# Side-chain requirements for a minibinder against the beta sliding clamp

The site addressed here on the beta sliding clamp of Bacillota posed a problem of mixed chemistry. It consisted mostly of loops, in which nonpolar side chains lay among charged groups, amides and exposed backbone. A binder had to cover hydrocarbon surface without stripping water from polar groups that it could not repay with a hydrogen bond.

Target sequence: MKFNCSKESLMAALTIAQKAVSSKTTLTILEGILFSAADNKLLLRSTDLEIGVEVTIPAEVEKEGEIVLTASIIGELIRKMSGSDIFFESNENHQIKIECLLSNFTLKGLSSEEFPAFPEIIDDHIFSIDAGVLKELIKGTLFSVATNENIPVLTGVKIELHADDINLIALDGYRLALKSGKIKNNLTEDLSVIIPSKSLSEINKVLSNYSGDVTVKFSKNQIFFEMDNTQFTSRLLEGDFINYKQIIPVEKATQVKINRRLLLESSERAALLAREGKNNLIKMDFNQDQLILTSNADIGDVFEVIPIENSGESLKIAFNSKFLIEALRVIEGDELMIDMTTSVGPGVLLPIEGNNFIYLILPVRIAEEN

Starting binder sequence: MKKLRAEVVYDEDGDLFKFALYVDDNFLFFQQTETNDEDDAVDAALDFLENSPFNDDIDEFEVER

The two are predicted to dock like this:
Amino acid sequence: MKFNCSKESLMAALTIAQKAVSSKTTLTILEGILFSAADNKLLLRSTDLEIGVEVTIPAEVEKEGEIVLTASIIGELIRKMSGSDIFFESNENHQIKIECLLSNFTLKGLSSEEFPAFPEIIDDHIFSIDAGVLKELIKGTLFSVATNENIPVLTGVKIELHADDINLIALDGYRLALKSGKIKNNLTEDLSVIIPSKSLSEINKVLSNYSGDVTVKFSKNQIFFEMDNTQFTSRLLEGDFINYKQIIPVEKATQVKINRRLLLESSERAALLAREGKNNLIKMDFNQDQLILTSNADIGDVFEVIPIENSGESLKIAFNSKFLIEALRVIEGDELMIDMTTSVGPGVLLPIEGNNFIYLILPVRIAEEN
Amino acid sequence: MKKLRAEVVYDEDGDLFKFALYVDDNFLFFQQTETNDEDDAVDAALDFLENSPFNDDIDEFEVER
Repeated sequence: MKFNCSKESLMAALTIAQKAVSSKTTLTILEGILFSAADNKLLLRSTDLEIGVEVTIPAEVEKEGEIVLTASIIGELIRKMSGSDIFFESNENHQIKIECLLSNFTLKGLSSEEFPAFPEIIDDHIFSIDAGVLKELIKGTLFSVATNENIPVLTGVKIELHADDINLIALDGYRLALKSGKIKNNLTEDLSVIIPSKSLSEINKVLSNYSGDVTVKFSKNQIFFEMDNTQFTSRLLEGDFINYKQIIPVEKATQVKINRRLLLESSERAALLAREGKNNLIKMDFNQDQLILTSNADIGDVFEVIPIENSGESLKIAFNSKFLIEALRVIEGDELMIDMTTSVGPGVLLPIEGNNFIYLILPVRIAEEN
Repeated sequence: MKKLRAEVVYDEDGDLFKFALYVDDNFLFFQQTETNDEDDAVDAALDFLENSPFNDDIDEFEVER
């Protein structure tokens, strides 16, 4: 194999490929990145067997071939080179000579023979979505996934597609996050899949420096994301997701309009004491024109007053401060609505206008006060 | 005919009881409590089931330990 390419393009590609490399695998070859030179392109591939990445960059290919190089070594080496062009030449013994300006290195790689193939692109279902929209959908939901495997499908995020609408849904049994957006297609089928939270987390890192469209292709068991010169793939979780629509109340007895930042900052102060107690408990007394927020611990008490507009009944209710704070941090805008029913029904955080998110928090049941 | 079921569970993280709500044996959500007394948690679960918005079409409900 003999080729040369831009340092800048190669560093960008190596940074992306690193996302699917695992340093804690028992399969040594997966600690590496596949380099494949052909057709005046360099293809980099990495995988941990759940997630896969391929990145393609321009290259001047004199002799076609493949090699697997240890990701940590090649990444650091290329970063420390001072020239703009990097030259590669490997032999039949999988030794590779790397040259940049007057610097010359020889590394021992591995044969590509046992490196996993990239899953085939299955065009069962396809849509396009703006990268900014996808980032906001992930940011608005990923934090609500379950962290234990008692109900495995809850460790993933449900993607629902209907016409030009996309919803992402995550829940852990204590709270629910739903975020809505638009795709650039009008689908004729209602479709849904469950993507592992780790896969979305890694895709979100790739998206942070990307602006443009993402092409998404999926089947029952595999999903692909195409972004410029990068393909990201993930296995999908099997099984039925929870019927989360049953959790969302259709009626409300208390409806509160409140300043987001004031509620967030008051909740963060109260959480300092709530985390010393049980269930991260904060008590909320919604009257007609103010919210009284309290938290009590052996070490002290918090008492906060926040102006509100209540268009329904007064209500006393308690929440886990962690769930409330996490939701408030991802909401954009100055104000939000909180819909509630009873002291044992969920609190539902909604936008002032439209319907592009739902954040639902189950209350903590408290005993009657003495 | 729908069945509500609440399973009383010890929450190791808080040393408090919670209960899991099921509709026709399908899990929906947890409700956390502030009690470390199992009998109080059973009473809370019963009260929730009796006054739940899910009971409009329910022919039976139960609480499990």

All structures and mutational effects came from calculation, and none from experiment. The binder had 65 residues and carried every mutation; residues numbered above 150 belong to the clamp. In the starting model, the binder's third strand formed backbone hydrogen bonds with clamp Gly173 and Arg365, supported by contacts from its second strand and its helix. Each mutant was made from, and compared with, the best design so far, called the parent.

## Mutant 1

Thr33Gln + Glu34Trp + Ala44Glu + Phe48Asp was predicted to weaken binding greatly. In the parent, loop residues Thr33 and Glu34 hydrogen-bonded to clamp Asn279, while Ala44 and Phe48 in the helix rested against Arg365 and Val344. The mutant could not be placed reliably, leaving its contacts unknown. A bulky indole in the loop and a carboxylate facing valine were both plausible liabilities.

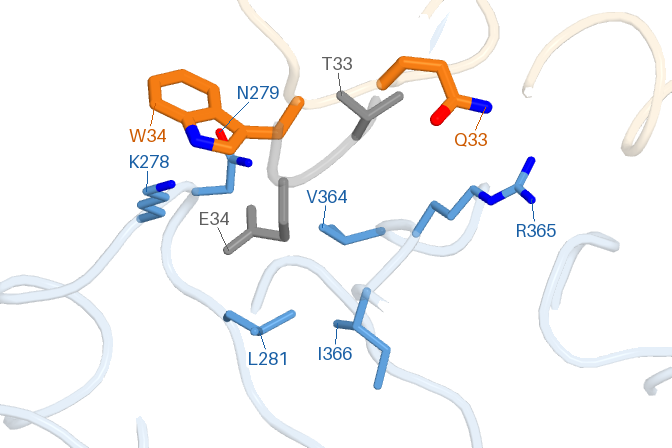
Glu34Trp and Thr33Gln near clamp Asn279, Leu281 and Val364, with old side chains in gray, new ones in orange and target residues in blue. Each close-up shows one of several predicted models, with close polar atoms joined by dashes; some don't hold up in repeat predictions, and the text doesn't count them.

## Mutant 2

Leu21Ala + Gln31Met + Gln32Met + Glu34Met was predicted to strengthen binding and became the parent. In the third strand, Met31 gave up a hydrogen bond to clamp Val344 and lay against Pro363 and Arg365. Met32 and Met34 exchanged hydrogen bonds to Asn279 for packing, both keeping their backbone bonds to Arg365, and Met34 also reached Lys278. Position 21 had no lasting contact in either design. Elsewhere, binder Phe19 and Thr33 met Arg365, and Asn51 bonded to Thr342. Flexible, nonpolar methionine may have fitted the hydrocarbon portions of this surface, although no single mutation could be credited.

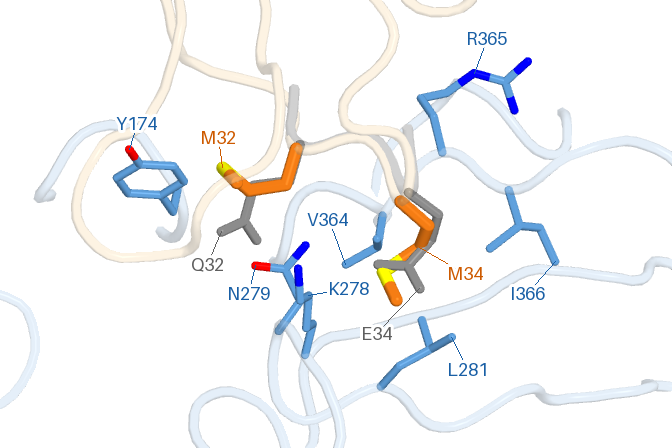
Glu34Met and Gln32Met among clamp Tyr174, Lys278, Asn279 and Arg365.

## Mutant 3

The pair Met34Glu + Phe54Leu was predicted to diminish binding. Glu34 recovered its hydrogen bond to clamp Asn279 but lost contact with Lys278 and Leu281. In another binder loop, Phe54 had covered Ile247, Pro249 and Pro346, whereas leucine only grazed Gln246. The restored bond apparently did not repay the packing lost at the two sites.

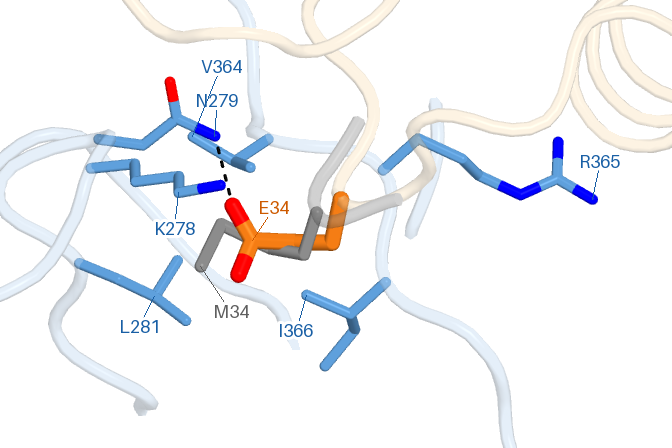
Met34Glu beside clamp Lys278, Asn279 and Leu281.

## Mutant 4

Asp15Glu + Val23Leu + Ala44Phe + Ile58Ala was predicted to be strongly deleterious, and no dependable complex emerged. Asp15, Val23 and Ala44 had merely brushed clamp Lys278, Gln246 and Arg365, respectively, and Ile58 had no persistent target contact. These marginal contacts did not explain the result.

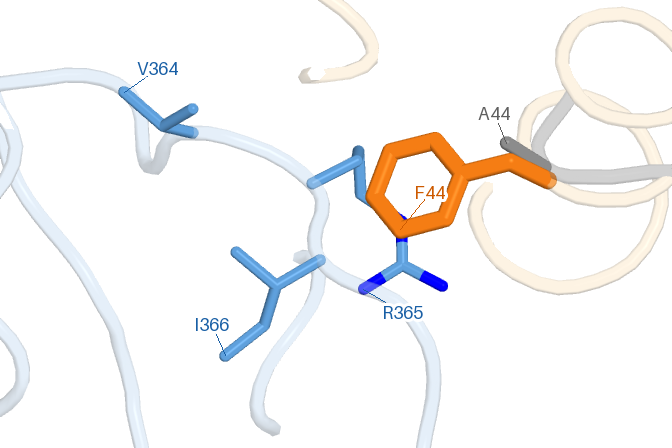
Ala44Phe, laid onto the parent's pose, near clamp Val364, Arg365 and Ile366.

## Mutant 5

Together, Gly14Gln + Lys18Met + Leu28Val + Ala44Gln were predicted to weaken binding severely. The mutant's position on the clamp was uncertain. Methionine could not reproduce the hydrogen bond from second-strand Lys18 to clamp Tyr174, and valine might have fallen short of Gln246, which Leu28 had contacted. The glutamines added bulk where small residues had skimmed Lys278 and Arg365.

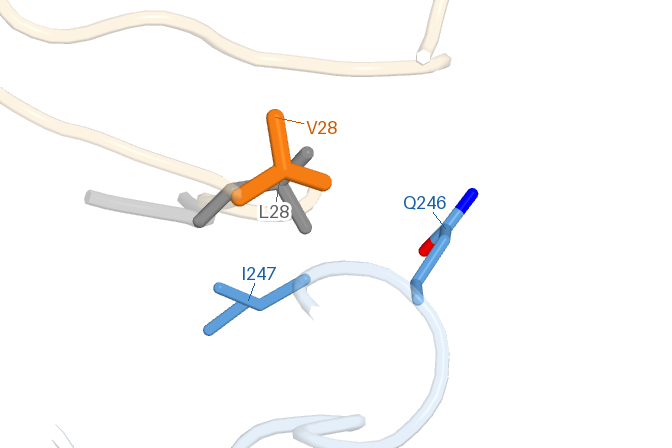
Leu28Val, superimposed on the parent's pose, beside clamp Gln246 and Ile247.

## Mutant 6

With Phe29Leu + Phe54Gln, binding was predicted to diminish sharply. Third-strand Phe29 had spanned clamp Ile247 and Leu362, but leucine reached only Leu362. Gln54 left the Ile247, Pro249 and Pro346 patch for a faint contact with Gln246. Ile247 thus lost both aromatic partners, and binder Phe48 and Pro53 also lost packing, suggesting that the rings helped seat this side of the binder.

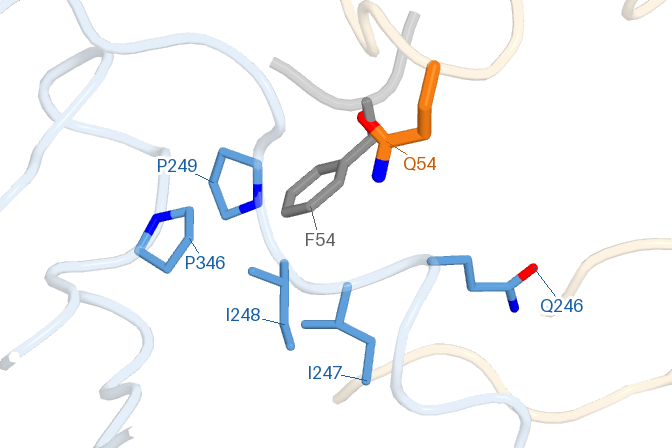
Phe54Gln near clamp Gln246, Ile247, Pro249 and Pro346.

## Mutant 7

Met31Glu + Phe54Glu was predicted to be highly deleterious. Met31 had lain against clamp Pro363 and Arg365, and Phe54 against a wholly nonpolar patch. No trustworthy arrangement was obtained for the glutamates. The cost of dehydrating carboxylates beside proline and isoleucine may have exceeded any attraction to the arginine.

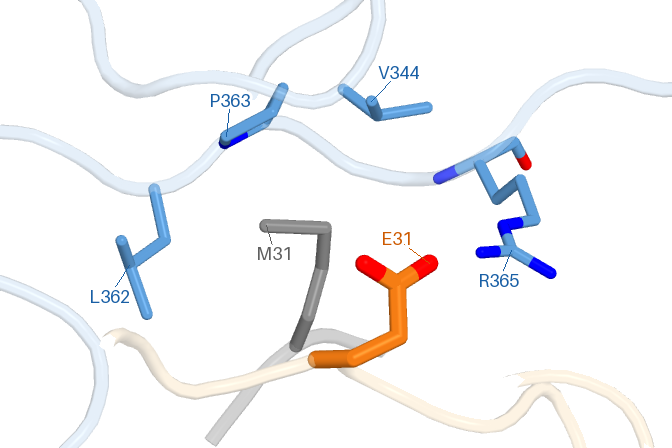
Met31Glu among clamp Val344, Leu362, Pro363 and Arg365.

## Mutant 8

Introducing Asp11Ile + Met34Trp was predicted to weaken binding substantially, and left the binding mode unresolved. First-strand Asp11 had made no regular target contact, whereas Met34 had fitted among clamp Lys278, Asn279, Leu281, Val364 and Ile366. As in mutant 1, tryptophan may have been too large and rigid there, though neither mutant tested it alone.

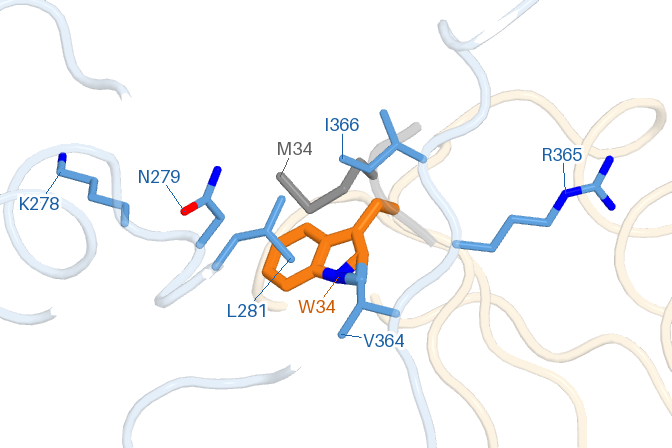
Met34Trp near clamp Asn279, Leu281, Val364 and Ile366.

## Mutant 9

Phe19Ala + Phe29Trp + Met32Val + Pro53Glu was predicted to diminish binding greatly. Without a credible model of the complex, only the old contacts offered clues. Alanine removed a ring from clamp Arg365, valine shortened the side chain lying on Tyr174 and Asn279, and glutamate put charge where proline had met Pro249, Thr341 and Gly345. Tryptophan might also have crowded Ile247 and Leu362.

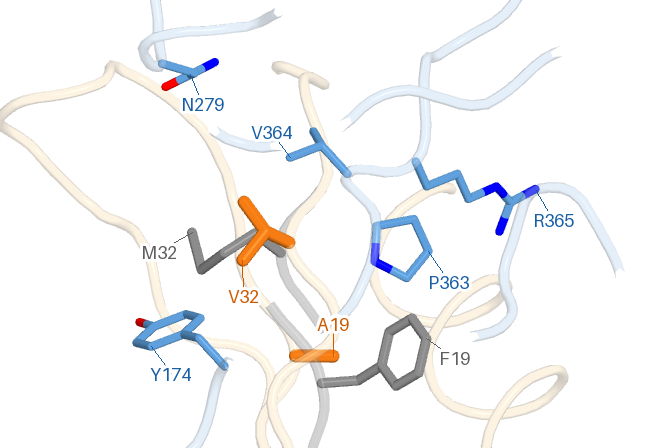
Met32Val and Phe19Ala with clamp Tyr174, Asn279 and Arg365.

## Mutant 10

For Phe19Asp + Met34Gln + Asp47Gln + Asn51Ser, the predicted effect was strongly deleterious. Clamp Arg365 lost the Phe19 ring, and its salt bridge with helix residue Asp47 became a hydrogen bond to neutral glutamine. Asp19 supplied no replacement. Gln34 bonded to Asn279 and touched Val364 but lacked the backbone bond to Arg365, while Ser51 lost the bond to Thr342. The accumulated losses around the arginine were a likely cause.

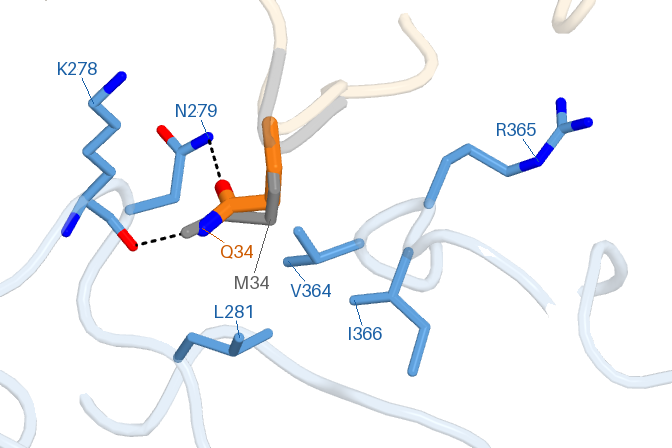
Met34Gln beside clamp Asn279, Val364 and Arg365.

## Mutant 11

Leu16Asn + Phe19Thr + Leu28Met + Met32Asp was predicted to weaken binding considerably. Three nonpolar side chains that had rested on clamp Lys278, Arg365 and Tyr174 became polar, while position 28, beside Gln246, stayed hydrophobic. The new contacts could not be established, but short polar groups would be expected to cover the tyrosine ring and the lysine and arginine stems poorly.

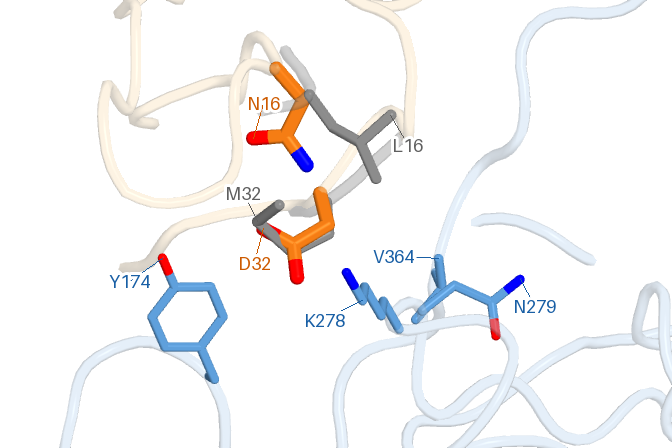
Met32Asp and Leu16Asn near clamp Tyr174, Lys278 and Asn279.

## Mutant 12

The combination Leu16Asn + Phe27Tyr + Phe30Asp + Met31Lys was predicted to be severely deleterious and yielded no well-defined complex. Aspartate removed the ring that had covered clamp Gly173 and Tyr174, tyrosine added a hydroxyl near Ile151 and Ile242, and lysine brought positive charge toward Arg365. Any of these third-strand changes, or the loss of leucine beside Lys278, could have contributed.

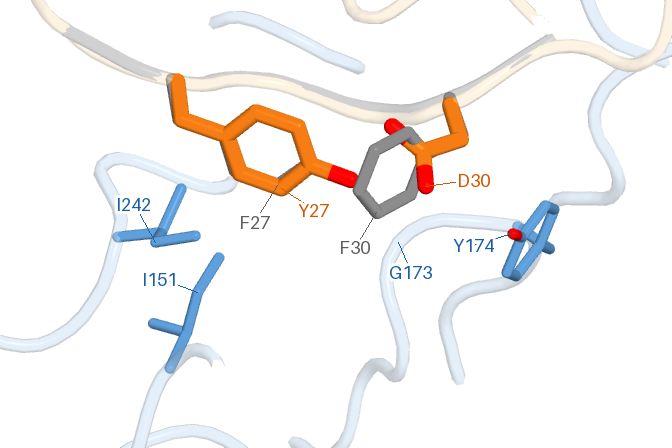
Phe27Tyr and Phe30Asp, overlaid on the parent's pose, with clamp Ile151, Gly173, Tyr174 and Ile242.

## Mutant 13

Asp11Leu + Ala44Gln + Asp47Glu + Phe48Trp was predicted to diminish binding steeply, with no reliable orientation on the clamp. Position 11 had not engaged the target, but the other mutations all enlarged the helix face directed at clamp Arg365 and Val344. Charge at 47 and aromaticity at 48 were conserved, so crowding was a possible explanation.

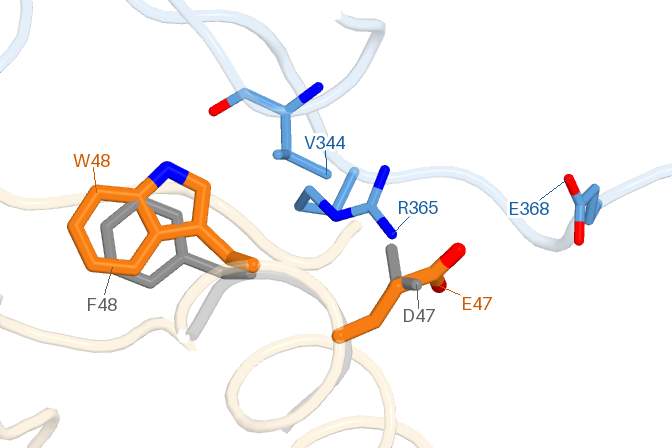
Asp47Glu and Phe48Trp, placed on the parent's pose, near clamp Val344, Arg365 and Glu368.

## Mutant 14

Val23Leu + Met34Gln was predicted to boost binding, and both mutations were carried forward in the new parent. Gln34 hydrogen-bonded to clamp Asn279 and the Lys278 backbone, while retaining the backbone bond to Arg365 and all of methionine's packing except that on Ile366. Second-strand Leu23, like valine, only grazed Gln246, with which binder Leu28 lost contact. The added hydrogen bonds made glutamine the likelier contributor, although it was not isolated. Both mutations had appeared in poorly performing combinations, mutants 4 and 10, suggesting that their effects depended on, or were masked by, their companions.

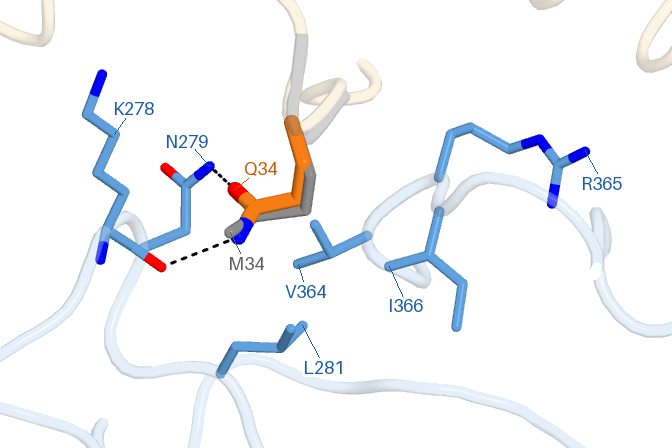
Met34Gln among clamp Lys278, Asn279, Leu281 and Val364.

## Mutant 15

Relative to this parent, Phe29His + Ala44Phe was predicted to be deleterious. His29 still touched clamp Ile247 and Leu362, though with a smaller, more polar ring. Phe44 gained packing on Arg365, Ile366 and Ala367, but binder Phe19, Phe48 and Asn51 lost their respective contacts with Arg365, Val344 and Thr342. The added bulk may have displaced the helix, or histidine may have suited its nonpolar partners less well.

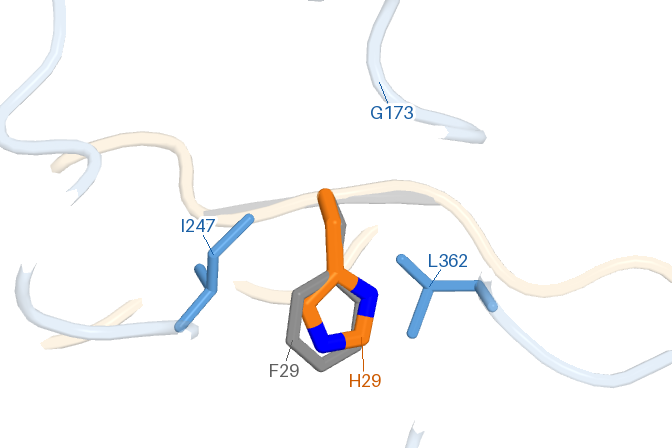
Phe29His near clamp Gly173, Ile247 and Leu362.

## Mutant 16

Phe29Leu + Phe48Thr was predicted to weaken binding. As in mutant 6, Leu29 kept clamp Leu362 but no longer reached Ile247. Thr48 traded packing on Val344 for a hydrogen bond to Arg365. Neither that bond nor new contacts from binder Leu28, Met31 and Met32 seemed to compensate for the two missing rings.

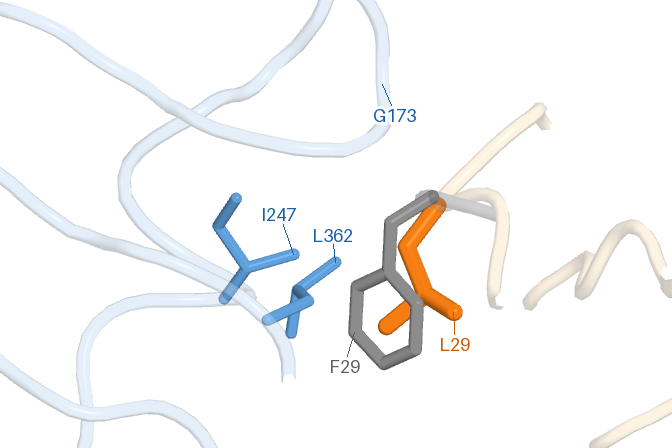
Phe29Leu beside clamp Gly173, Ile247 and Leu362.

## Mutant 17

With Phe19Leu + Leu23Glu + Asn51Leu + Phe54Met, binding was predicted to diminish greatly. Leu19 failed to maintain contact with clamp Arg365, Leu51 lost the backbone hydrogen bond to Thr342, and Met54 settled on Gln246 instead of Ile247 and the two prolines. Glu23 gained a hydrogen bond and packing with Gln246. Hydrophobicity alone thus appeared insufficient to reproduce the phenylalanine contacts.

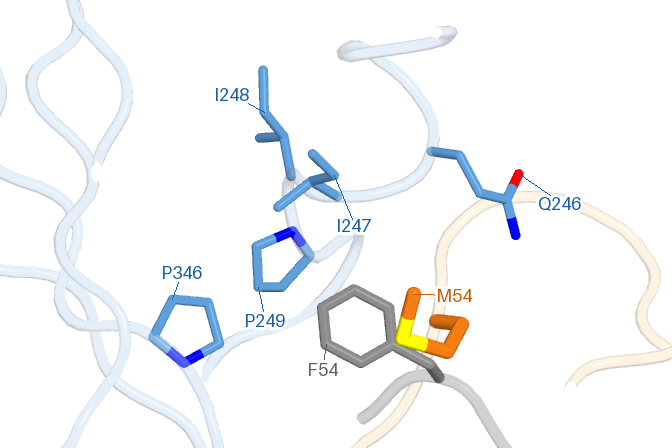
Phe54Met with clamp Gln246, Ile247, Pro249 and Pro346.

## The resulting design

Mutant 14 was the best design overall and was predicted to bind far better than the starting binder. It carried Leu21Ala + Val23Leu + Gln31Met + Gln32Met + Glu34Gln.

Final binder sequence: MKKLRAEVVYDEDGDLFKFAAYLDDNFLFFMMTQTNDEDDAVDAALDFLENSPFNDDIDEFEVER

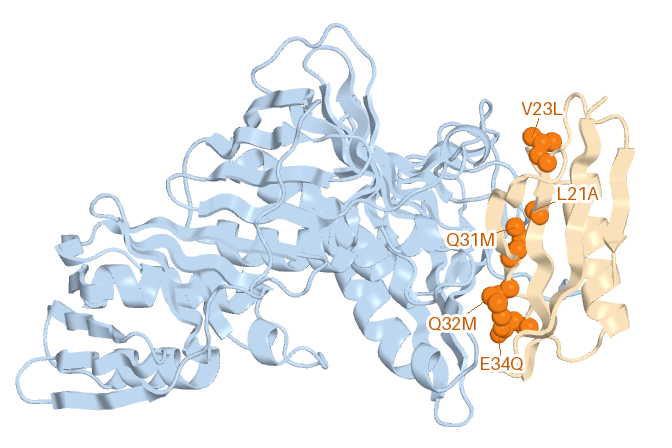
The final complex, with the target in pale blue, the binder in pale orange and side chains that differ from the start as orange spheres.

## What the clamp favored

Because mutations always came in groups, preferences at individual positions remained inferences. The predictions favored backbone hydrogen bonds from binder position 30 to clamp Gly173 and from 32 and 34 to Arg365, surrounded by nonpolar packing. Phenylalanine was preferred at 29 and 54, around clamp Ile247, and was retained at 27, 30 and 48. Methionine suited 31 and 32, while 34 was best served by glutamine, which could both pack and form hydrogen bonds. Clamp Arg365 was best met by an aspartate at 47 together with a ring at 19.

The predictions disfavored combinations that shrank the aromatic contacts, placed charge at 30, 31, 32 or 54, put tryptophan at 34, or enlarged Ala44. New hydrogen bonds accompanied a predicted gain when the surrounding packing survived, and generally a loss when it was sacrificed.